Side-chain changes in a nanobody designed against a DUF971 protein

The target was a DUF971 domain-containing protein from Myxococcota, possibly one domain of a longer chain. Its site consisted mainly of strands and adjoining loops, mixing nonpolar and acidic side chains.

Target sequence: MSETIQPVEIHAPQGAQRLEIVWEDGVRAGYSHRVLRGFCPCAKCQGHQGPIQWLEYIEAYPPEKLLIDEIFEVGSYAIGFKFSDGHSTGIYRYGLLRALTGLEGRSFEQLRTVSFER

Starting nanobody: QVQLVESGGGSVQAGGSLRLSCAASGSISSFKAMAWFRQAPGKGREGVAVILSVKIYADAVKGRFTISQDNAKNTLYLQMNSLKPEDTAMYYCAATNSGRIRLDGEYDEPDYYWGQGTQVTVSS

The predicted pose of the binder on its target:
């Protein structure tokens, strides 16, 4: 029995400013590139301790700095992205990706109030 | 080394279907990922679909194309339904051990083994 819901499909439109994940439980969810970049879990973005929080400086990014240029798997437990701002150090465990469901379309004020476990 | 040979291309009217096949000389299960790319005249090469532990699709083909592989037959497939004239392109099978999947239309030759391509032409 799996303890972590896994993705089965990713739809990653170039230039659409979002990607879509189909999860193994049938959930189909959209994720804006800005939300993904703004909750980057890497140590450069978040430090080594504490929850994963919204990176406020991402609010000022123009869309062309938020494109996803590459997707890569990390082991069997996570996905990484290379963003068009050159950032590629975030390792998004499947639990984190799933927890980001529902944040597409939230205001920056709302995003500043949420956080996620490492 | 490994050789990849595509087949199943051809001409079809809009709304039609084609199934592309890619036969490999080595075991396809040994690669981190297998993929289909396409290149239309005057455009850069773009990723269409990639299969690894997940399937990754370009937005332009969402809901219309399905990538799959049959390890027993050592073959990668692309089922293309509801074809549109803008799907007209040379389609390439590719394989990589890198696990990094580019989405920006650029491809670094050392990261992938490539087939020779099969032409798909969709008329209106």
């Amino acid at each position: 029995m799996s303890e972590t819901i896994q993705p089965v499909e990713i739809h990653a439109p170039q230039g659409a400013q979002r990607l879509e994940i189909v999860w193994e439980d049938g959930v189909r969810a959209g994720y804006s590139h800005r939300v993904l970049r703004g909750f980057c879990p890497c140590a450069k973005c978040q430090g080594h301790q504490g929850p994963i929080q919204w990176l406020e400086y991402i609010e000022a990014y123009p869309p062309e700095k938020l494109l996803i240029d590459e997707i890569f798997e990390v082991g069997s437990y996570a996905i990484g992205f290379k963003f068009s701002d050159g950032h590629s150090t975030g390792i998004y465990r499947y639990g984190l990706l799933r927890a980001l469901t529902g944040l597409e379309g939230r205001s920056f004020e709302q995003l500043r109030t949420v956080s996620f476990e490492r | 080394q490994v050789q990849l040979v595509e087949s199943g291309g051809g001409s079809v009217q809009a709304g039609g279907s084609l199934r592309l096949s890619c036969a490999a000389s080595g075991s396809i299960s040994s690669f981190k990922a297998m993929a289909w790319f396409r290149q239309a005249p005057g455009k850069g090469r773009e990723g269409v679909a990639v299969i690894l532990s997940v399937k990754i699709y370009a937005d332009a083909v969402k809901g219309r194309f399905t990538i799959s592989q049959d390890n027993a037959k050592n073959t990668l497939y692309l089922q293309m339904n509801s074809l549109k004239p803008e799907d007209t392109a040379m389609y390439y099978c590719a394989a990589t051990n890198s696990g990094r999947i580019r989405l920006d239309g650029e491809y670094d030759e050392p990261d992938y083994y490539w087939g020779q391509g099969t032409q798909v032409t969709v008329s209106s």

All structures and binding effects described here were computed, and none was measured. Residues are numbered sequentially along each chain, without an antibody scheme. Every change was made in the binder, and each variant was compared with the parent sequence, meaning the best design up to that point.

Tyr57His altered a CDR2 residue that lay against target Glu9 and His11 and formed backbone hydrogen bonds with Ile10 and Ala12. The prediction was reduced binding. No reliable bound structure emerged, but the smaller, more polar ring may have covered that strand less well.

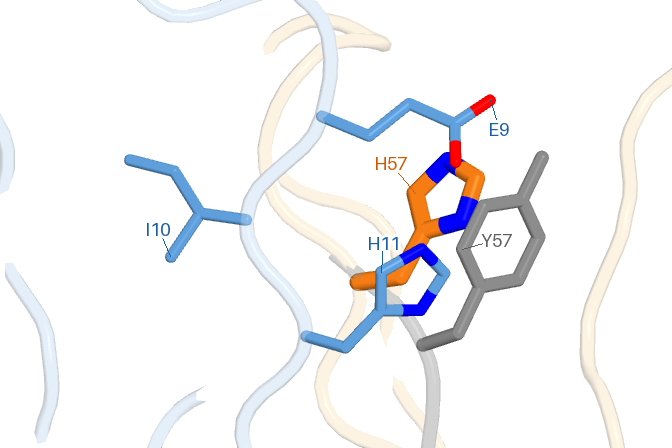
Tyr57His, with the old side chain in gray, the new one in orange, and target Glu9, Ile10 and His11 in blue. In every panel, a dashed line is a polar contact in that particular model; the discussion ignores those that don't recur across predictions.

Val54Tyr + Tyr57His + Leu103Asn also replaced Val54, which touched target Pro7, Val8 and Ile10, and Leu103, which touched target Ala12, Ile68 and Ile71. With all three present, the binder's hold was expected to loosen greatly. The variant could not be placed with confidence, and the loss could not be assigned to any one change.

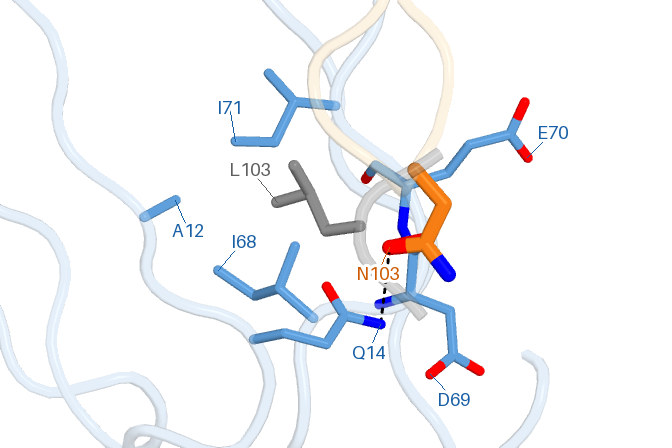
Leu103Asn near target Ala12, Ile68, Asp69 and Ile71.

Gly99Ile added a branched side chain where CDR3 only grazed target Ile71, Phe72 and Glu73. Predicted affinity weakened. The binding geometry was uncertain, although the loop may have had trouble accommodating so much bulk.

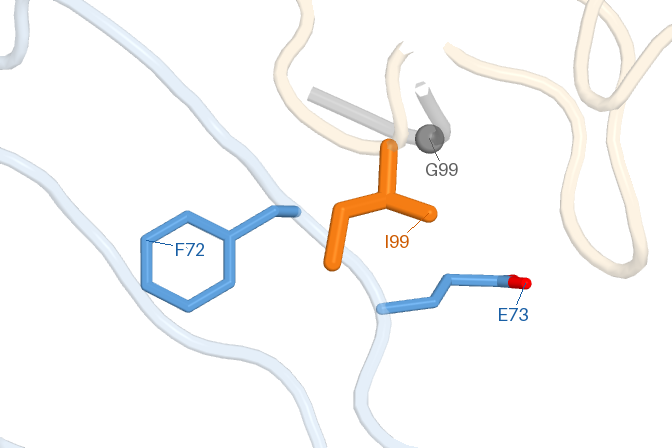
Gly99Ile beside target Phe72 and Glu73.

Leu103Asn was then made alone, at a CDR3 residue that combined its nonpolar contacts with a backbone hydrogen bond to target Asp69. Computed binding moved sharply downward. No dependable pose was found; a short polar amide was probably a poor substitute for leucine beside the target's isoleucines.

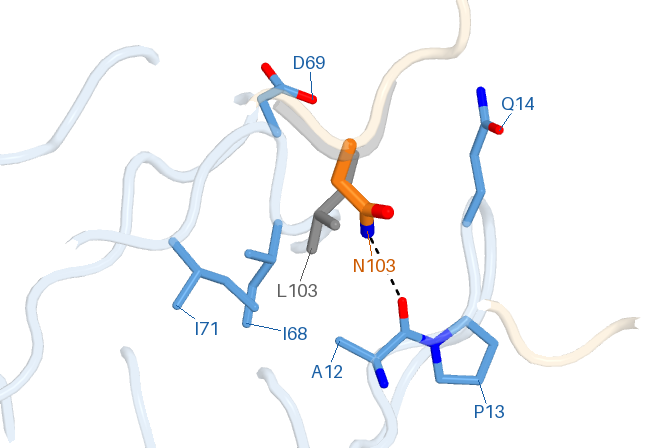
Leu103Asn with target Ala12, Pro13, Ile68 and Ile71.

Ser53Thr + Arg100Lys + Leu103Asn joined that change to two conservative ones. Ser53 had hydrogen-bonded to target Glu73, while Arg100 had rested on target Phe72 and formed a salt bridge with Glu70. The prediction was much reduced binding. Contacts could not be assigned, and since Leu103Asn had caused a large loss alone, the variant said little about the other two.

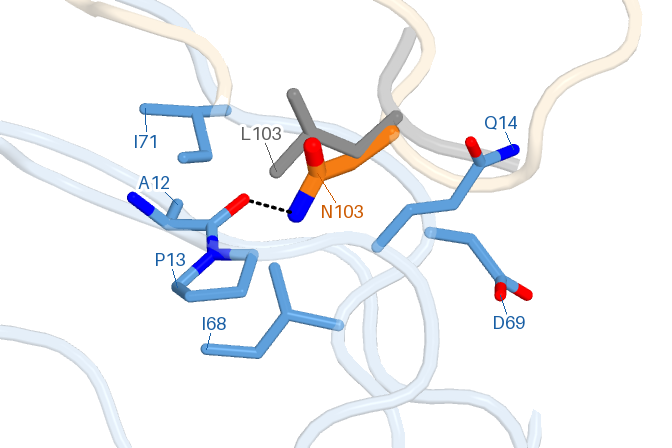
Leu103Asn among target Ala12, Gln14, Ile68 and Ile71.

Val54Arg put a long, charged side chain where valine had met target Pro7, Val8 and Ile10. With arginine present, the modelled grip loosened markedly. There was no trustworthy pose, but burying a charge against this nonpolar patch would probably have been costly.

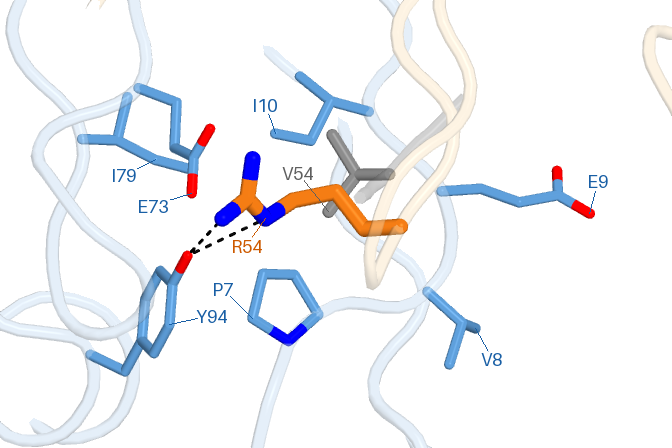
Val54Arg near target Pro7, Val8, Ile10 and Glu73.

Arg100Lys, on its own, kept the positive charge beside target Glu70 and Phe72. Predicted affinity weakened greatly. The complex was too uncertain to inspect, but charge alone seemed insufficient. Arginine's flat guanidinium group can both pair with a carboxylate and lie against an aromatic ring, a combination lysine reproduces poorly.

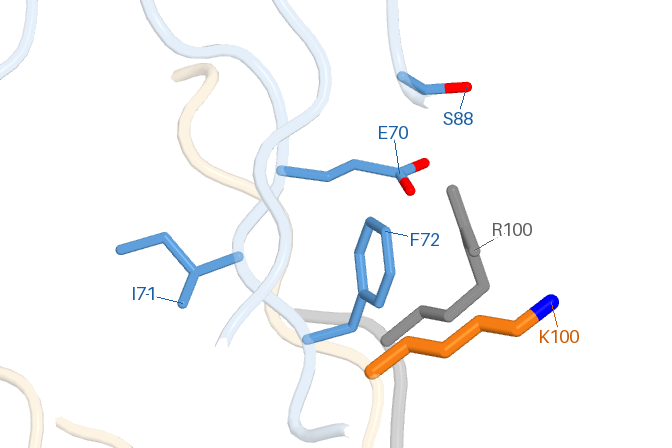
Arg100Lys, laid onto the parent sequence's pose, with target Glu70, Ile71 and Phe72.

Val54Ser exchanged the valine on the target's Pro7, Val8 and Ile10 patch for a small polar residue. The computed direction of binding was steeply downward. No convincing pose resulted; serine presumably offered too little nonpolar surface.

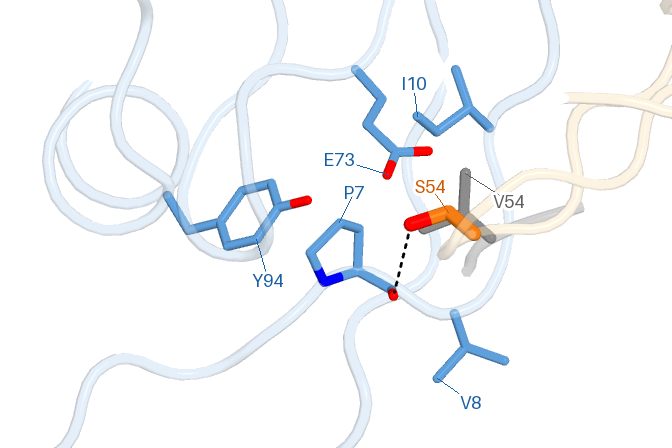
Val54Ser beside target Pro7, Val8 and Ile10.

Val54Phe presented an aromatic ring to the same patch. The prediction was greatly enhanced binding, and this variant became the parent sequence. Phe54 kept valine's contacts and also reached target Ile79, although binder Tyr57 lost its packing against target His11. The larger hydrophobic side chain probably covered surface that valine had left exposed.

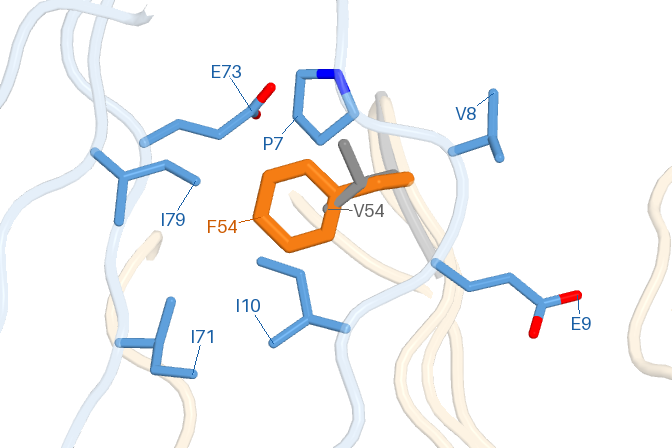
Val54Phe with target Pro7, Val8, Ile10 and Ile79.

Phe54His + Asp59Ile + Asp104Tyr replaced that ring and two aspartates. Asp59 had touched target Pro13, and Asp104 had made a backbone hydrogen bond to target Gln14 while sitting near the like-charged Asp69. With these changes, the hold was expected to loosen severely. The binder shifted: His54 had no stable contact, and Lys55 lost its backbone bonds to target Val8 and Ile10. Ile59 now paired with target Ile10, and Tyr104 leaned on target Gln14 and Ile68. Losing the phenylalanine may have let CDR2 slip, though that change was not isolated.

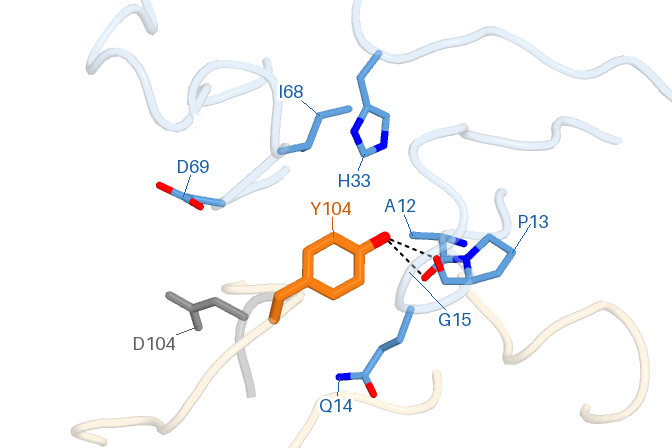
Asp104Tyr near target Gln14, Ile68 and Asp69.

Ala58Met + Gly99Ala + Asp104Gln changed an alanine with no lasting target contact, the glycine that skimmed target residues 71 to 73, and the aspartate near target Asp69. Predicted affinity improved, and all three joined Phe54 in the parent sequence. Met58 formed a backbone hydrogen bond with target Gln14, while Ala99 still made only glancing contact. Gln104 lay against target Gln14 and Asp69 and hydrogen-bonded to the backbone of Gly15 and Ile68. Binder Ile56 and Tyr57 regained contacts, whereas Arg102 came away from target Glu70. Trading a repelling charge for a neutral amide plausibly helped, but no single change could be credited.

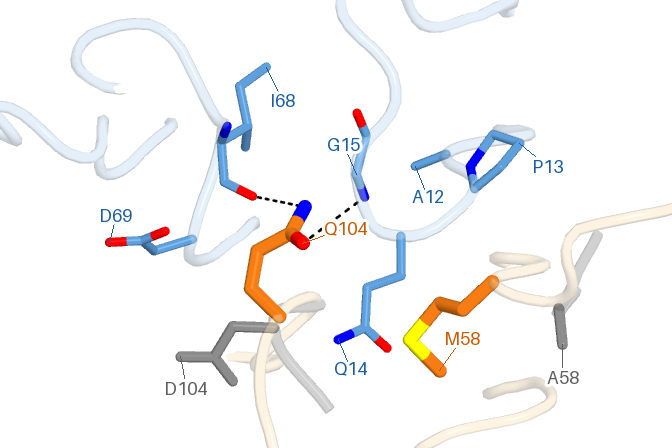
Asp104Gln and Ala58Met with target Gln14, Gly15, Ile68 and Asp69.

Ala99Ser added a hydroxyl to the residue at the fringe of target Ile71, Phe72 and Glu73. Computed binding went down. Serine made the same faint contacts, so these did not explain the loss.

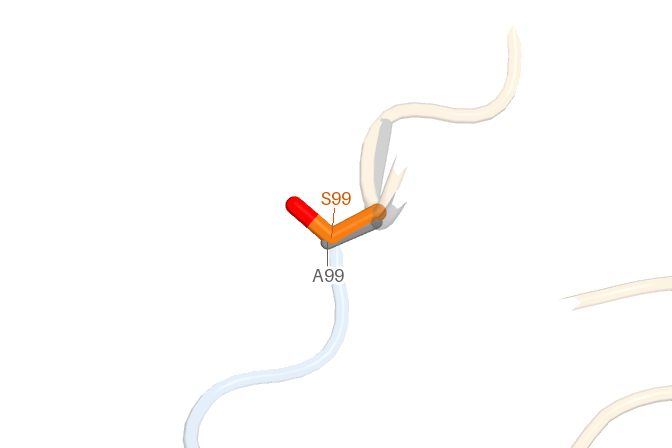
Ala99Ser, with no target residue close enough to be drawn.

Leu103Glu introduced an acid where leucine had nestled against target Ile68 and Ile71. The prediction was far weaker binding. Glu103 kept those neighbours and the backbone bond to target Asp69, and also touched Ala12, but binder Ile56 and Gln104 lost packing. As with asparagine, a polar group probably suited this nonpolar spot badly, and the target's nearby acids may have added repulsion.

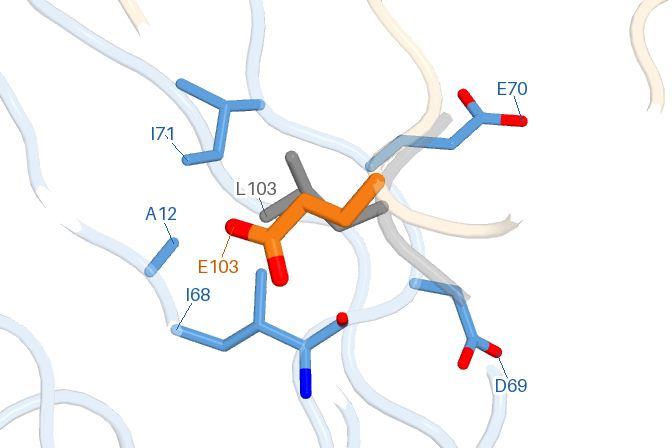
Leu103Glu among target Ile68, Asp69, Glu70 and Ile71.

Ile101Val + Asp108Asn + Tyr112Val shortened a residue whose backbone paired with target Ile71 and altered two that made no consistent target contact. With all three present, the modelled hold loosened greatly. Val101 kept the backbone bond, the other two stayed out of contact, and binder Arg102 even gained a salt bridge to target Glu70. The contacts left the loss unexplained; support for the shape of CDR3 may have suffered.

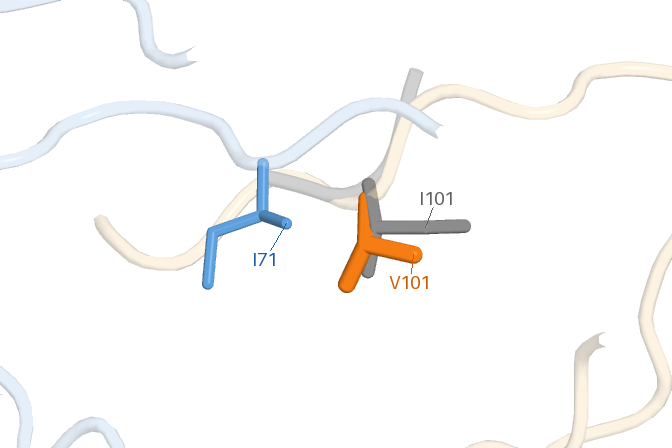
Ile101Val beside target Ile71.

Phe54Gln replaced the ring that now touched target Pro7, Val8, Ile10, Glu73 and Ile79. Predicted affinity fell steeply. Gln54 still met Pro7 and Val8 and gained a hydrogen bond to target Tyr94, but lost the remaining packing. The new bond apparently could not make up for the hydrophobic contact given away.

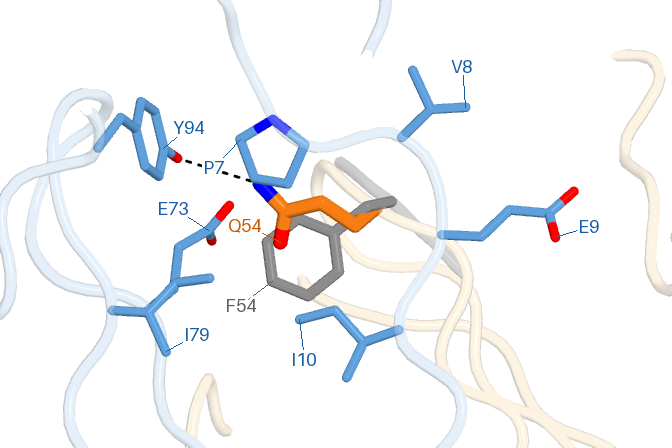
Phe54Gln with target Pro7, Val8, Ile10, Ile79 and Tyr94.

The best design overall carried Val54Phe + Ala58Met + Gly99Ala + Asp104Gln. It was predicted to bind far better than the starting nanobody, with a confidently modelled interface.

Final sequence: QVQLVESGGGSVQAGGSLRLSCAASGSISSFKAMAWFRQAPGKGREGVAVILSFKIYMDAVKGRFTISQDNAKNTLYLQMNSLKPEDTAMYYCAATNSARIRLQGEYDEPDYYWGQGTQVTVSS

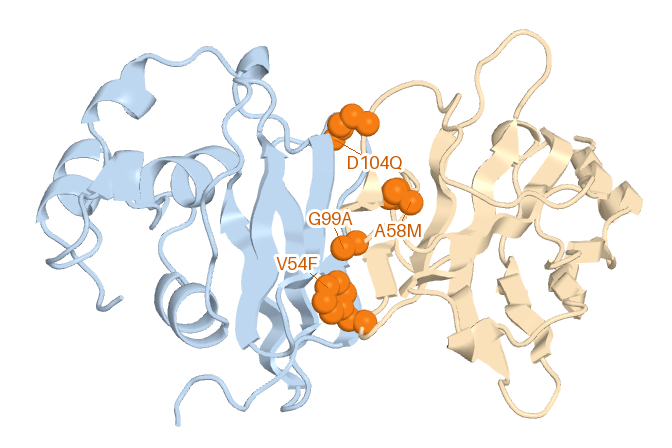
The whole final complex, with the target in pale blue, the binder in pale orange, and side chains that differ from the start as orange spheres.

The predictions favored a binder that paired its backbone with two stretches of the target: Lys55, Tyr57 and Met58 along target residues 8 to 14, and Ile101 and Leu103 along target residues 69 to 71. On that frame, they favored a large nonpolar ring at binder position 54, reaching target Ile10 and Ile79, and leucine at 103, against target Ile68 and Ile71. Tyrosine was preferred to histidine at 57, and arginine to lysine at 100. Binder Lys32 and Ser53 engaged target Glu73, and binder Lys62 engaged target Glu20, though their contributions were not tested separately. Neutral glutamine at 104 was favored in company with methionine at 58 and alanine at 99. The predictions argued against polar or charged side chains at 54 and 103, against isoleucine or serine at 99, and against assuming that a conservative change is harmless.